Q: The target is 5-formyltetrahydrofolate cyclo-ligase from Brevibacterium: MNTGEAVPKAQLRADVRARRASHLEAPDTARRTAQDALTAQVSALVDARQPAVVVGYASLPGEPSLDTALERLIDARVPVLLPTTRKGEPLLLGQVTGPLDELPRGTWDIREPHYPLTTPEALADSPAHGTFLVLVPGLAYDAHGVRLGNGGGFYDRTFGPQGLLADTRHAALRARLEFVGVCWDAERTGTLPRADWDLAVGSVLTETGLHTVSSTT

The starting binder is a nanobody, numbered sequentially along its chain: QVQLQESGGGLVQAGGSLRLSCTYSGQTFDIYAMGWFRQAPGKERETVATILRRNGRTQYADAVKGRFTISRDNAKDTVYLEMNSLKPEDTAVYYCASAFLGGGIIAFDNWGQGTQVTVSS

Co-folded model of the target and the binder:
Amino acid sequence: MNTGEAVPKAQLRADVRARRASHLEAPDTARRTAQDALTAQVSALVDARQPAVVVGYASLPGEPSLDTALERLIDARVPVLLPTTRKGEPLLLGQVTGPLDELPRGTWDIREPHYPLTTPEALADSPAHGTFLVLVPGLAYDAHGVRLGNGGGFYDRTFGPQGLLADTRHAALRARLEFVGVCWDAERTGTLPRADWDLAVGSVLTETGLHTVSSTT
Amino acid sequence: QVQLQESGGGLVQAGGSLRLSCTYSGQTFDIYAMGWFRQAPGKERETVATILRRNGRTQYADAVKGRFTISRDNAKDTVYLEMNSLKPEDTAVYYCASAFLGGGIIAFDNWGQGTQVTVSS
């Protein structure tokens, strides 16, 4: 898709969204199979990492869904945090403890946690040992972990190299963060543009497995 | 991709009314929300009104509640802003924008060119 020429990010986003939307109109066995495989991959990743907390996202139609995997983690007593937003702010995070379909829906009719805190507060409330495993939604990822996000900049403002957690006062929390991008396998793409502000991930999880960022040798 | 075109701006006296239109085309299936925003000279762009595509739920800035109405016409792929009881402080460039799905987060990332509304006292 991106072959090194400058393609506007808005056009790349539109292309991915159109592909995702094409699977919503009729029963799609391949999509169901891919979704089941992704659920298994999330579970396997959490088993391998044994994180203190998993930061997920409330999946929307057409996105790779975390719902089943997150509910299994909640049932297994693994702490799960979901994001919510306030205009112009970094993400807020709140723990979720029950069925995701029972969560309140905010102004945008999007599921959100009951008691959101600032990201540093929410992470500081987590168990003392283990990583903070952050499953980062993206429309596309390249081989170097560069993310094509939804365009709001919330993950960048929270977790990026100049975001909220980049403040030296949060160094202990930042050291525990592990970022894993989530997309469909077909959404792994050629080189994406990256600004110094943009969050990049260390690996990408798809329905086909965990794909570690390529070394530059 | 979604392309947006605003129309209906102009010069109007205080207390008057205008109706802005925003036609959209392209990949409209995955639009989650549409909105009207405005930017007065020397000020930051601000939200005026939004409407969800799926269920039509609306939201308004406090400054325009009771005076402005956002609506949609799915047959014409058009979103409207009906502005009544206009005040000089409503003078701004008005922009139409669309928002898409992303990880439990919404962002307006596709914008029209804007249409000028000028309210004389």

A: All structures and binding effects here are computed predictions and may be mistaken.

Q: What does the binder mutation G103D do?

A: It is predicted to destabilize the complex, so the starting design remains the reference. In CDR3, the G103 backbone hydrogen-bonds to target E63, whereas the variant has no reliable pose. Placing aspartate beside glutamate may cause charge repulsion.

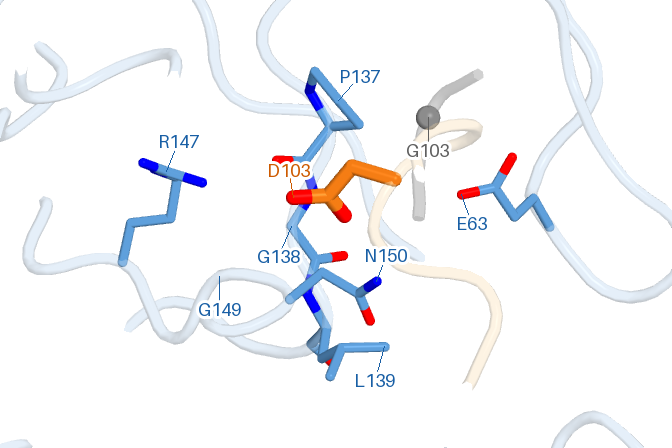
G103D overlaid on the earlier pose near target E63 and R147, with the old residue gray, the new orange and the target blue. Each close-up shows one of several predicted models, with close polar atoms joined by dashes; the description keeps to bonds found in a majority of the models.

Q: What about L101T/D109E, both in CDR3?

A: Predicted affinity increases, and this becomes the reference. T101 touches target L60, as leucine did. Binder E109 keeps the salt bridge to target R17 and adds one to R13. Glutamate's longer reach may help, though this round doesn't separate the two mutations.

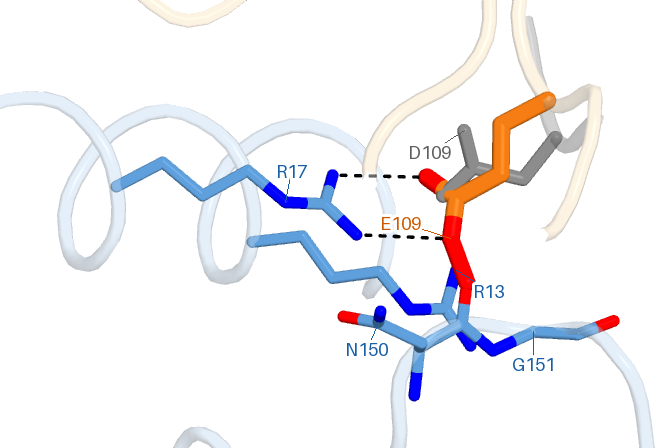
Binder D109E with target R13 and R17.

Q: And R54W/I105Y?

A: The calculation strongly disfavors the pair. R54 in CDR2 has no lasting target contact, while I105 in CDR3 rests against target T85 and F154. The variant cannot be placed confidently. Tyrosine may be too bulky there, but R54W could contribute.

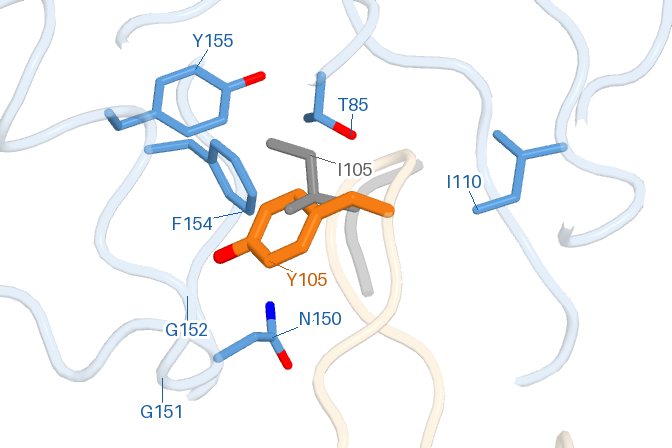
I105Y beside target T85, F154 and Y155.

Q: How does T101F/I106N fare?

A: Predicted affinity decreases sharply. In the reference, these CDR3 residues touch target L60 and W108 respectively; the variant has no dependable pose. Phenylalanine might crowd L60, and polar asparagine is probably a poor partner for the tryptophan ring.

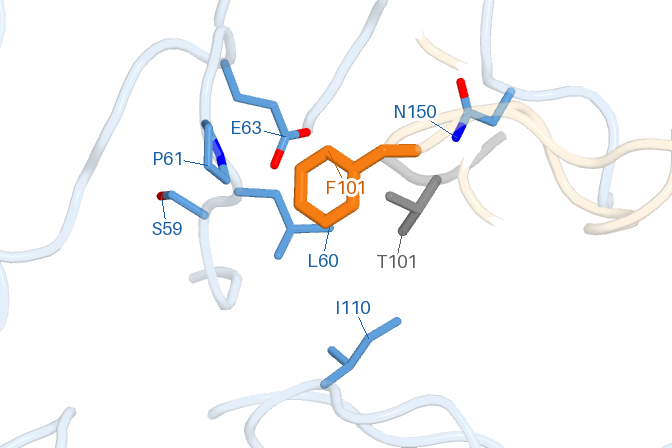
T101F superimposed on the earlier pose near target L60 and P61.

Q: What happens with R57S/T101L?

A: It is disfavored by the calculation. R57 in CDR2 hydrogen-bonds to the backbone of target G106 and touches T107, and the shorter serine loses both contacts. L101 reaches target I110 as well as L60, perhaps too little to compensate.

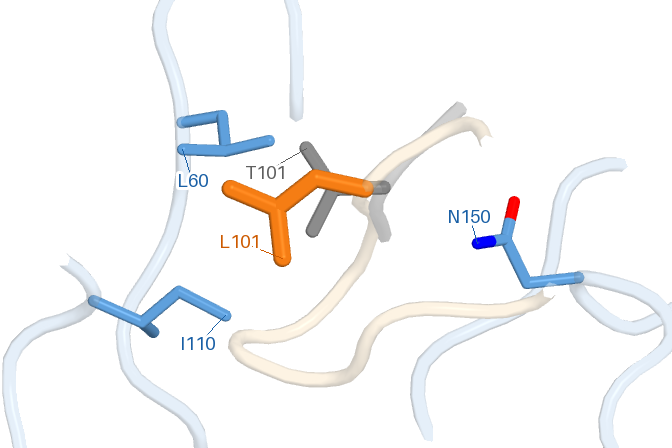
T101L with target L60 and I110.

Q: And L52Y/G104W?

A: These are predicted to destabilize the complex greatly. L52 in CDR2 lies against target W108, and G104 in CDR3 makes a backbone-to-backbone hydrogen bond with target A58. No reliable pose emerges with the two aromatic replacements, possibly for lack of room.

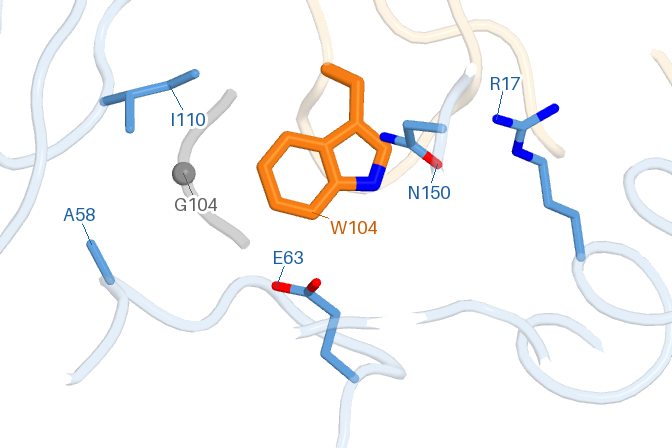
G104W laid onto the earlier pose near target A58 and E63.

Q: What does R54P do alone?

A: Predicted affinity is essentially unchanged, so the reference keeps arginine. Neither residue holds a steady contact with the target, which may explain why this CDR2 position tolerates proline.

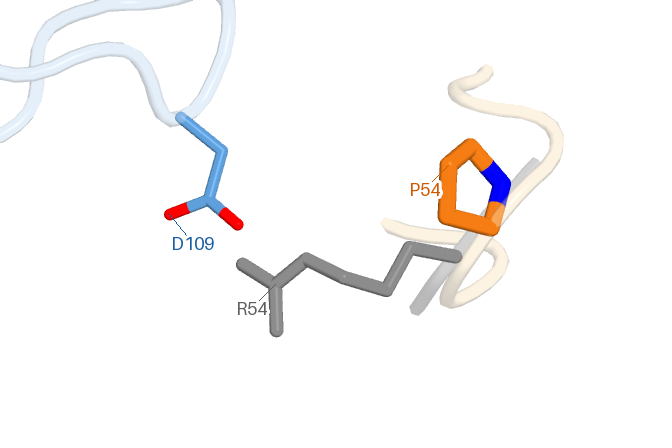
R54P with target D109.

Q: How about T101K/G104T?

A: There is a large decrease in predicted affinity. The reference contacts target L60 through T101 and A58 through G104, but the variant's placement is uncertain. Lysine brings charge to a nonpolar contact, and branched threonine may distort a backbone shape that glycine allows.

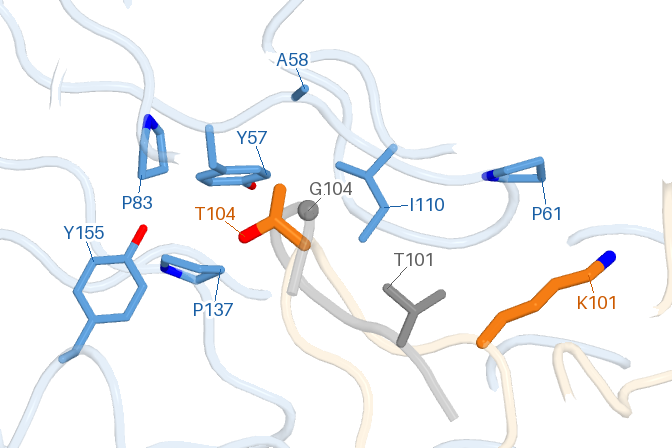
G104T and T101K among target Y57, A58 and P61.

Q: And T101L/I105V?

A: Predicted affinity decreases. L101 adds target I110 to its L60 contact, and V105 still touches target T85 and F154. Elsewhere, binder A33 gains contact with target W108, while binder Y32 loses I110. These exchanges don't clearly explain the result.

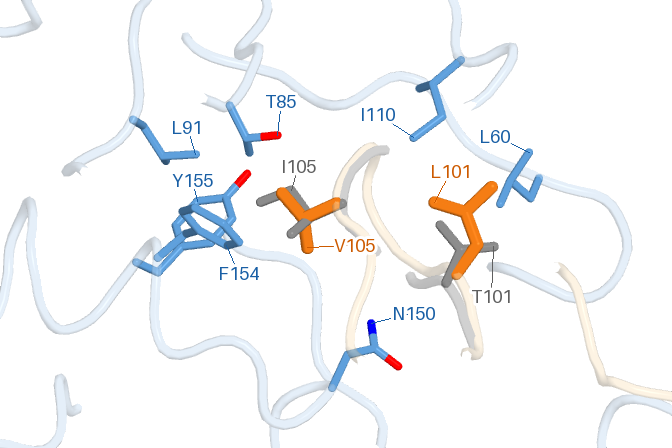
I105V and T101L with target L60, T85, I110 and F154.

Q: What comes of G102D/G104R?

A: This pair is heavily disfavored by the calculation. In CDR3, G102 only grazes target E63 and N150, while G104 bonds to the A58 backbone. The variant lacks a trustworthy pose. Aspartate could be repelled by E63, and arginine may not fit at 104.

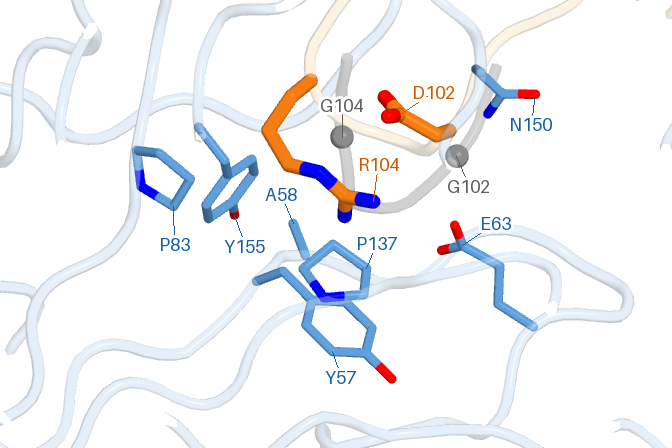
G104R and G102D near target A58, E63 and N150.

Q: What about F100Y/I106V?

A: Together they are predicted to stabilize the complex, and both enter the reference. These CDR3 positions keep their target partners, R17 for Y100 and W108 for V106. In CDR1, Q27 gains a hydrogen bond to the backbone of target A14, and F29 gains contact with R17. A small shift in the binder's seating may be responsible, but neither mutation can be credited alone.

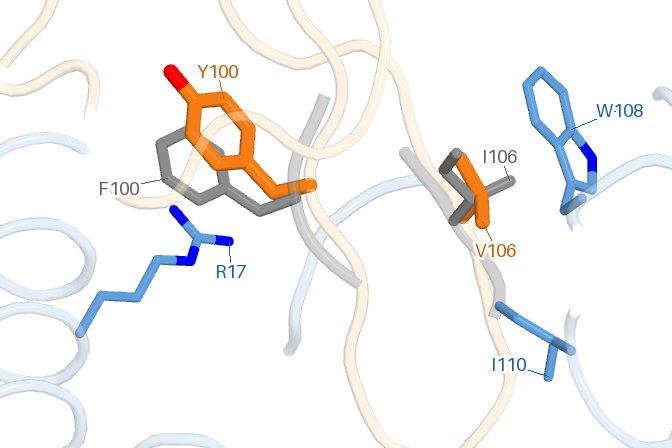
I106V and F100Y with target R17, W108 and I110.

Q: And G102L?

A: Predicted affinity increases greatly, making this the reference. Where glycine only brushed target E63 and N150, leucine nestles against P137, G138, L139, G149 and N150. Binder A107 also gains contact with N150, while F29 loses R17. Leucine probably fills a largely nonpolar hollow that glycine left empty.

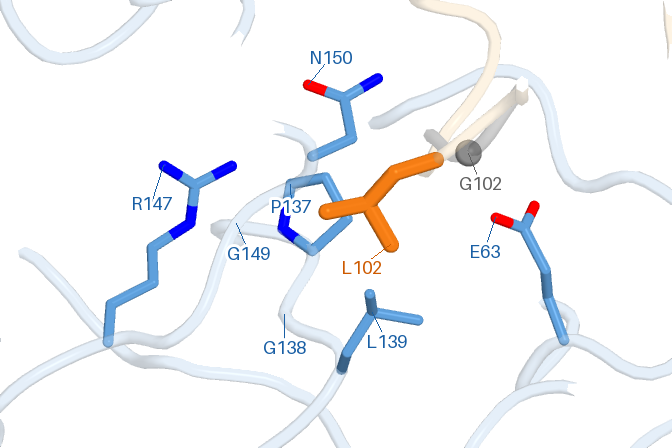
G102L among target P137, G138, L139, G149 and N150.

Q: What does Y32F do in CDR1?

A: The calculation shows no real preference, and Y32 stays. Phenylalanine keeps the contacts with target W108 and I110 but loses the hydrogen bond to the W108 backbone, suggesting that the ring matters more than the hydroxyl. Elsewhere, binder I105 gains target L91, while binder T47 and R57 lose their respective links to target K87 and D109.

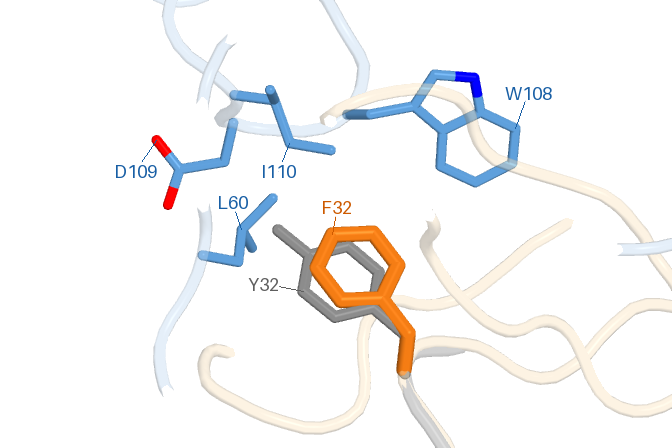
Y32F beside target W108 and I110.

Q: How does F29Y/I105L compare?

A: Predicted affinity holds about level, so neither is carried forward. Either ring at 29 lies against target A18 and A21. L105 retains the contacts with target T85 and F154 and a backbone hydrogen bond to N150, and adds L91 and Y155. Extra contacts need not mean a predicted gain.

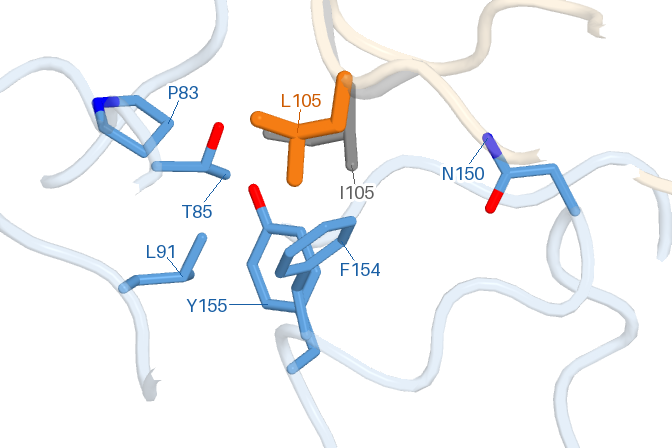
I105L with target T85, L91, F154 and Y155.

Q: And Y32W/G103D?

A: The pair is predicted to destabilize the complex severely. Y32 normally engages target W108 and I110, and the G103 backbone bonds to E63, but the variant has no convincing pose. G103D was already disfavored alone in an earlier background, and the larger ring at 32 may add crowding.

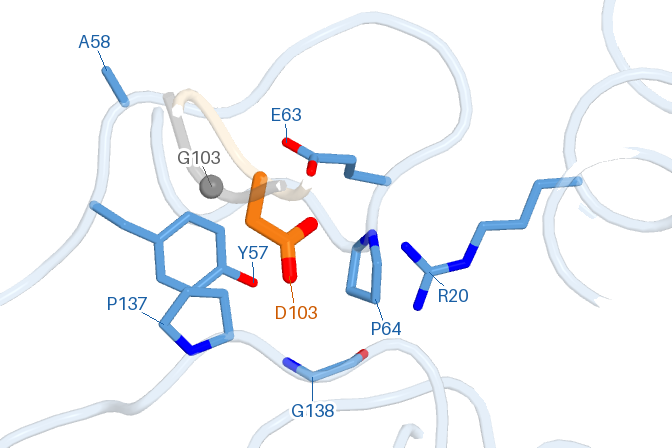
G103D overlaid on the earlier pose near target R20, Y57 and E63.

Q: What about F29Y/L102K?

A: Predicted affinity decreases steeply. In the reference, F29 touches target A18 and A21, and L102 sits against the patch around P137 and L139. The variant cannot be positioned reliably. Since F29Y was tolerated alongside I105L, burying lysine's charge is the likelier cause.

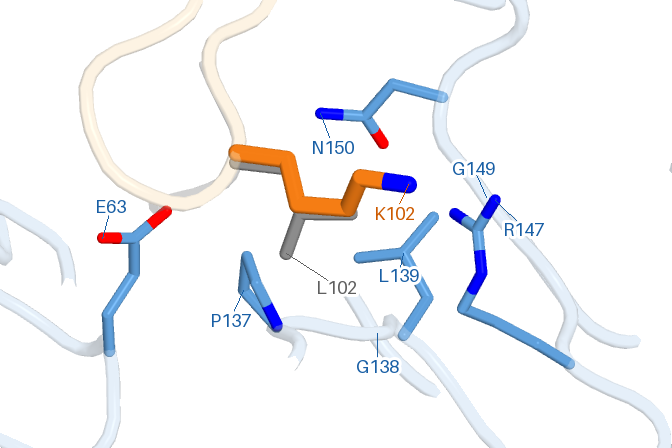
L102K with target E63, P137, L139 and R147.

Q: Which design comes out best overall?

A: The one carrying F100Y/L101T/G102L/I106V/D109E. It is strongly favored over the start by the calculation, and its interface is confidently predicted: QVQLQESGGGLVQAGGSLRLSCTYSGQTFDIYAMGWFRQAPGKERETVATILRRNGRTQYADAVKGRFTISRDNAKDTVYLEMNSLKPEDTAVYYCASAYTLGGIVAFENWGQGTQVTVSS

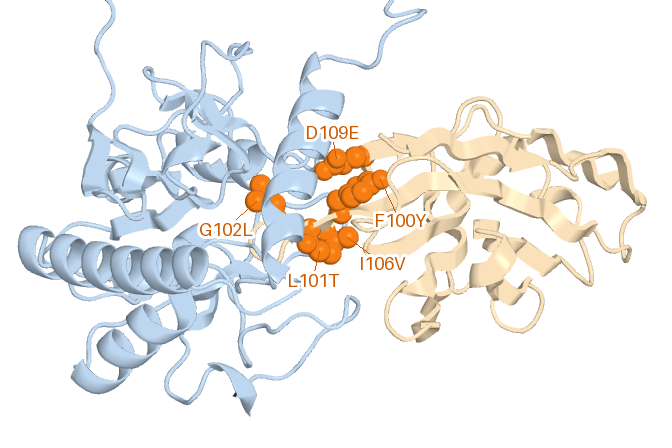
The whole final complex, with the target pale blue, the binder pale orange and side chains that differ from the start as orange spheres.

Q: What does this target want from a binder?

A: The predictions favor a CDR3 that pairs nonpolar side chains with close backbone contacts. The clearest preference is leucine at 102, against the target's P137 to L139 stretch. Glycines at 103 and 104 supply backbone bonds to target E63 and A58, and isoleucine or leucine at 105 suits T85 and F154.

Target W108 is surrounded by binder Y32, T50, L52, V106 and F108, a mostly aromatic and aliphatic group in which phenylalanine also serves at 32. Nearby, binder N55 and R57 provide polar contacts to the same loop. Target R17 is met by a ring at 100 and an acid at 109, and target L60 by T101, although those mutations are favored only as parts of pairs.

The predictions argue against charge at 102, aspartate at 103 and replacing G104. They also caution against aromatic bulk at 52, 101 or 105, tryptophan at 32, asparagine at 106 and losing R57. Apart from G103D, each of these warnings rests on paired mutations, so the individual blame is an inference.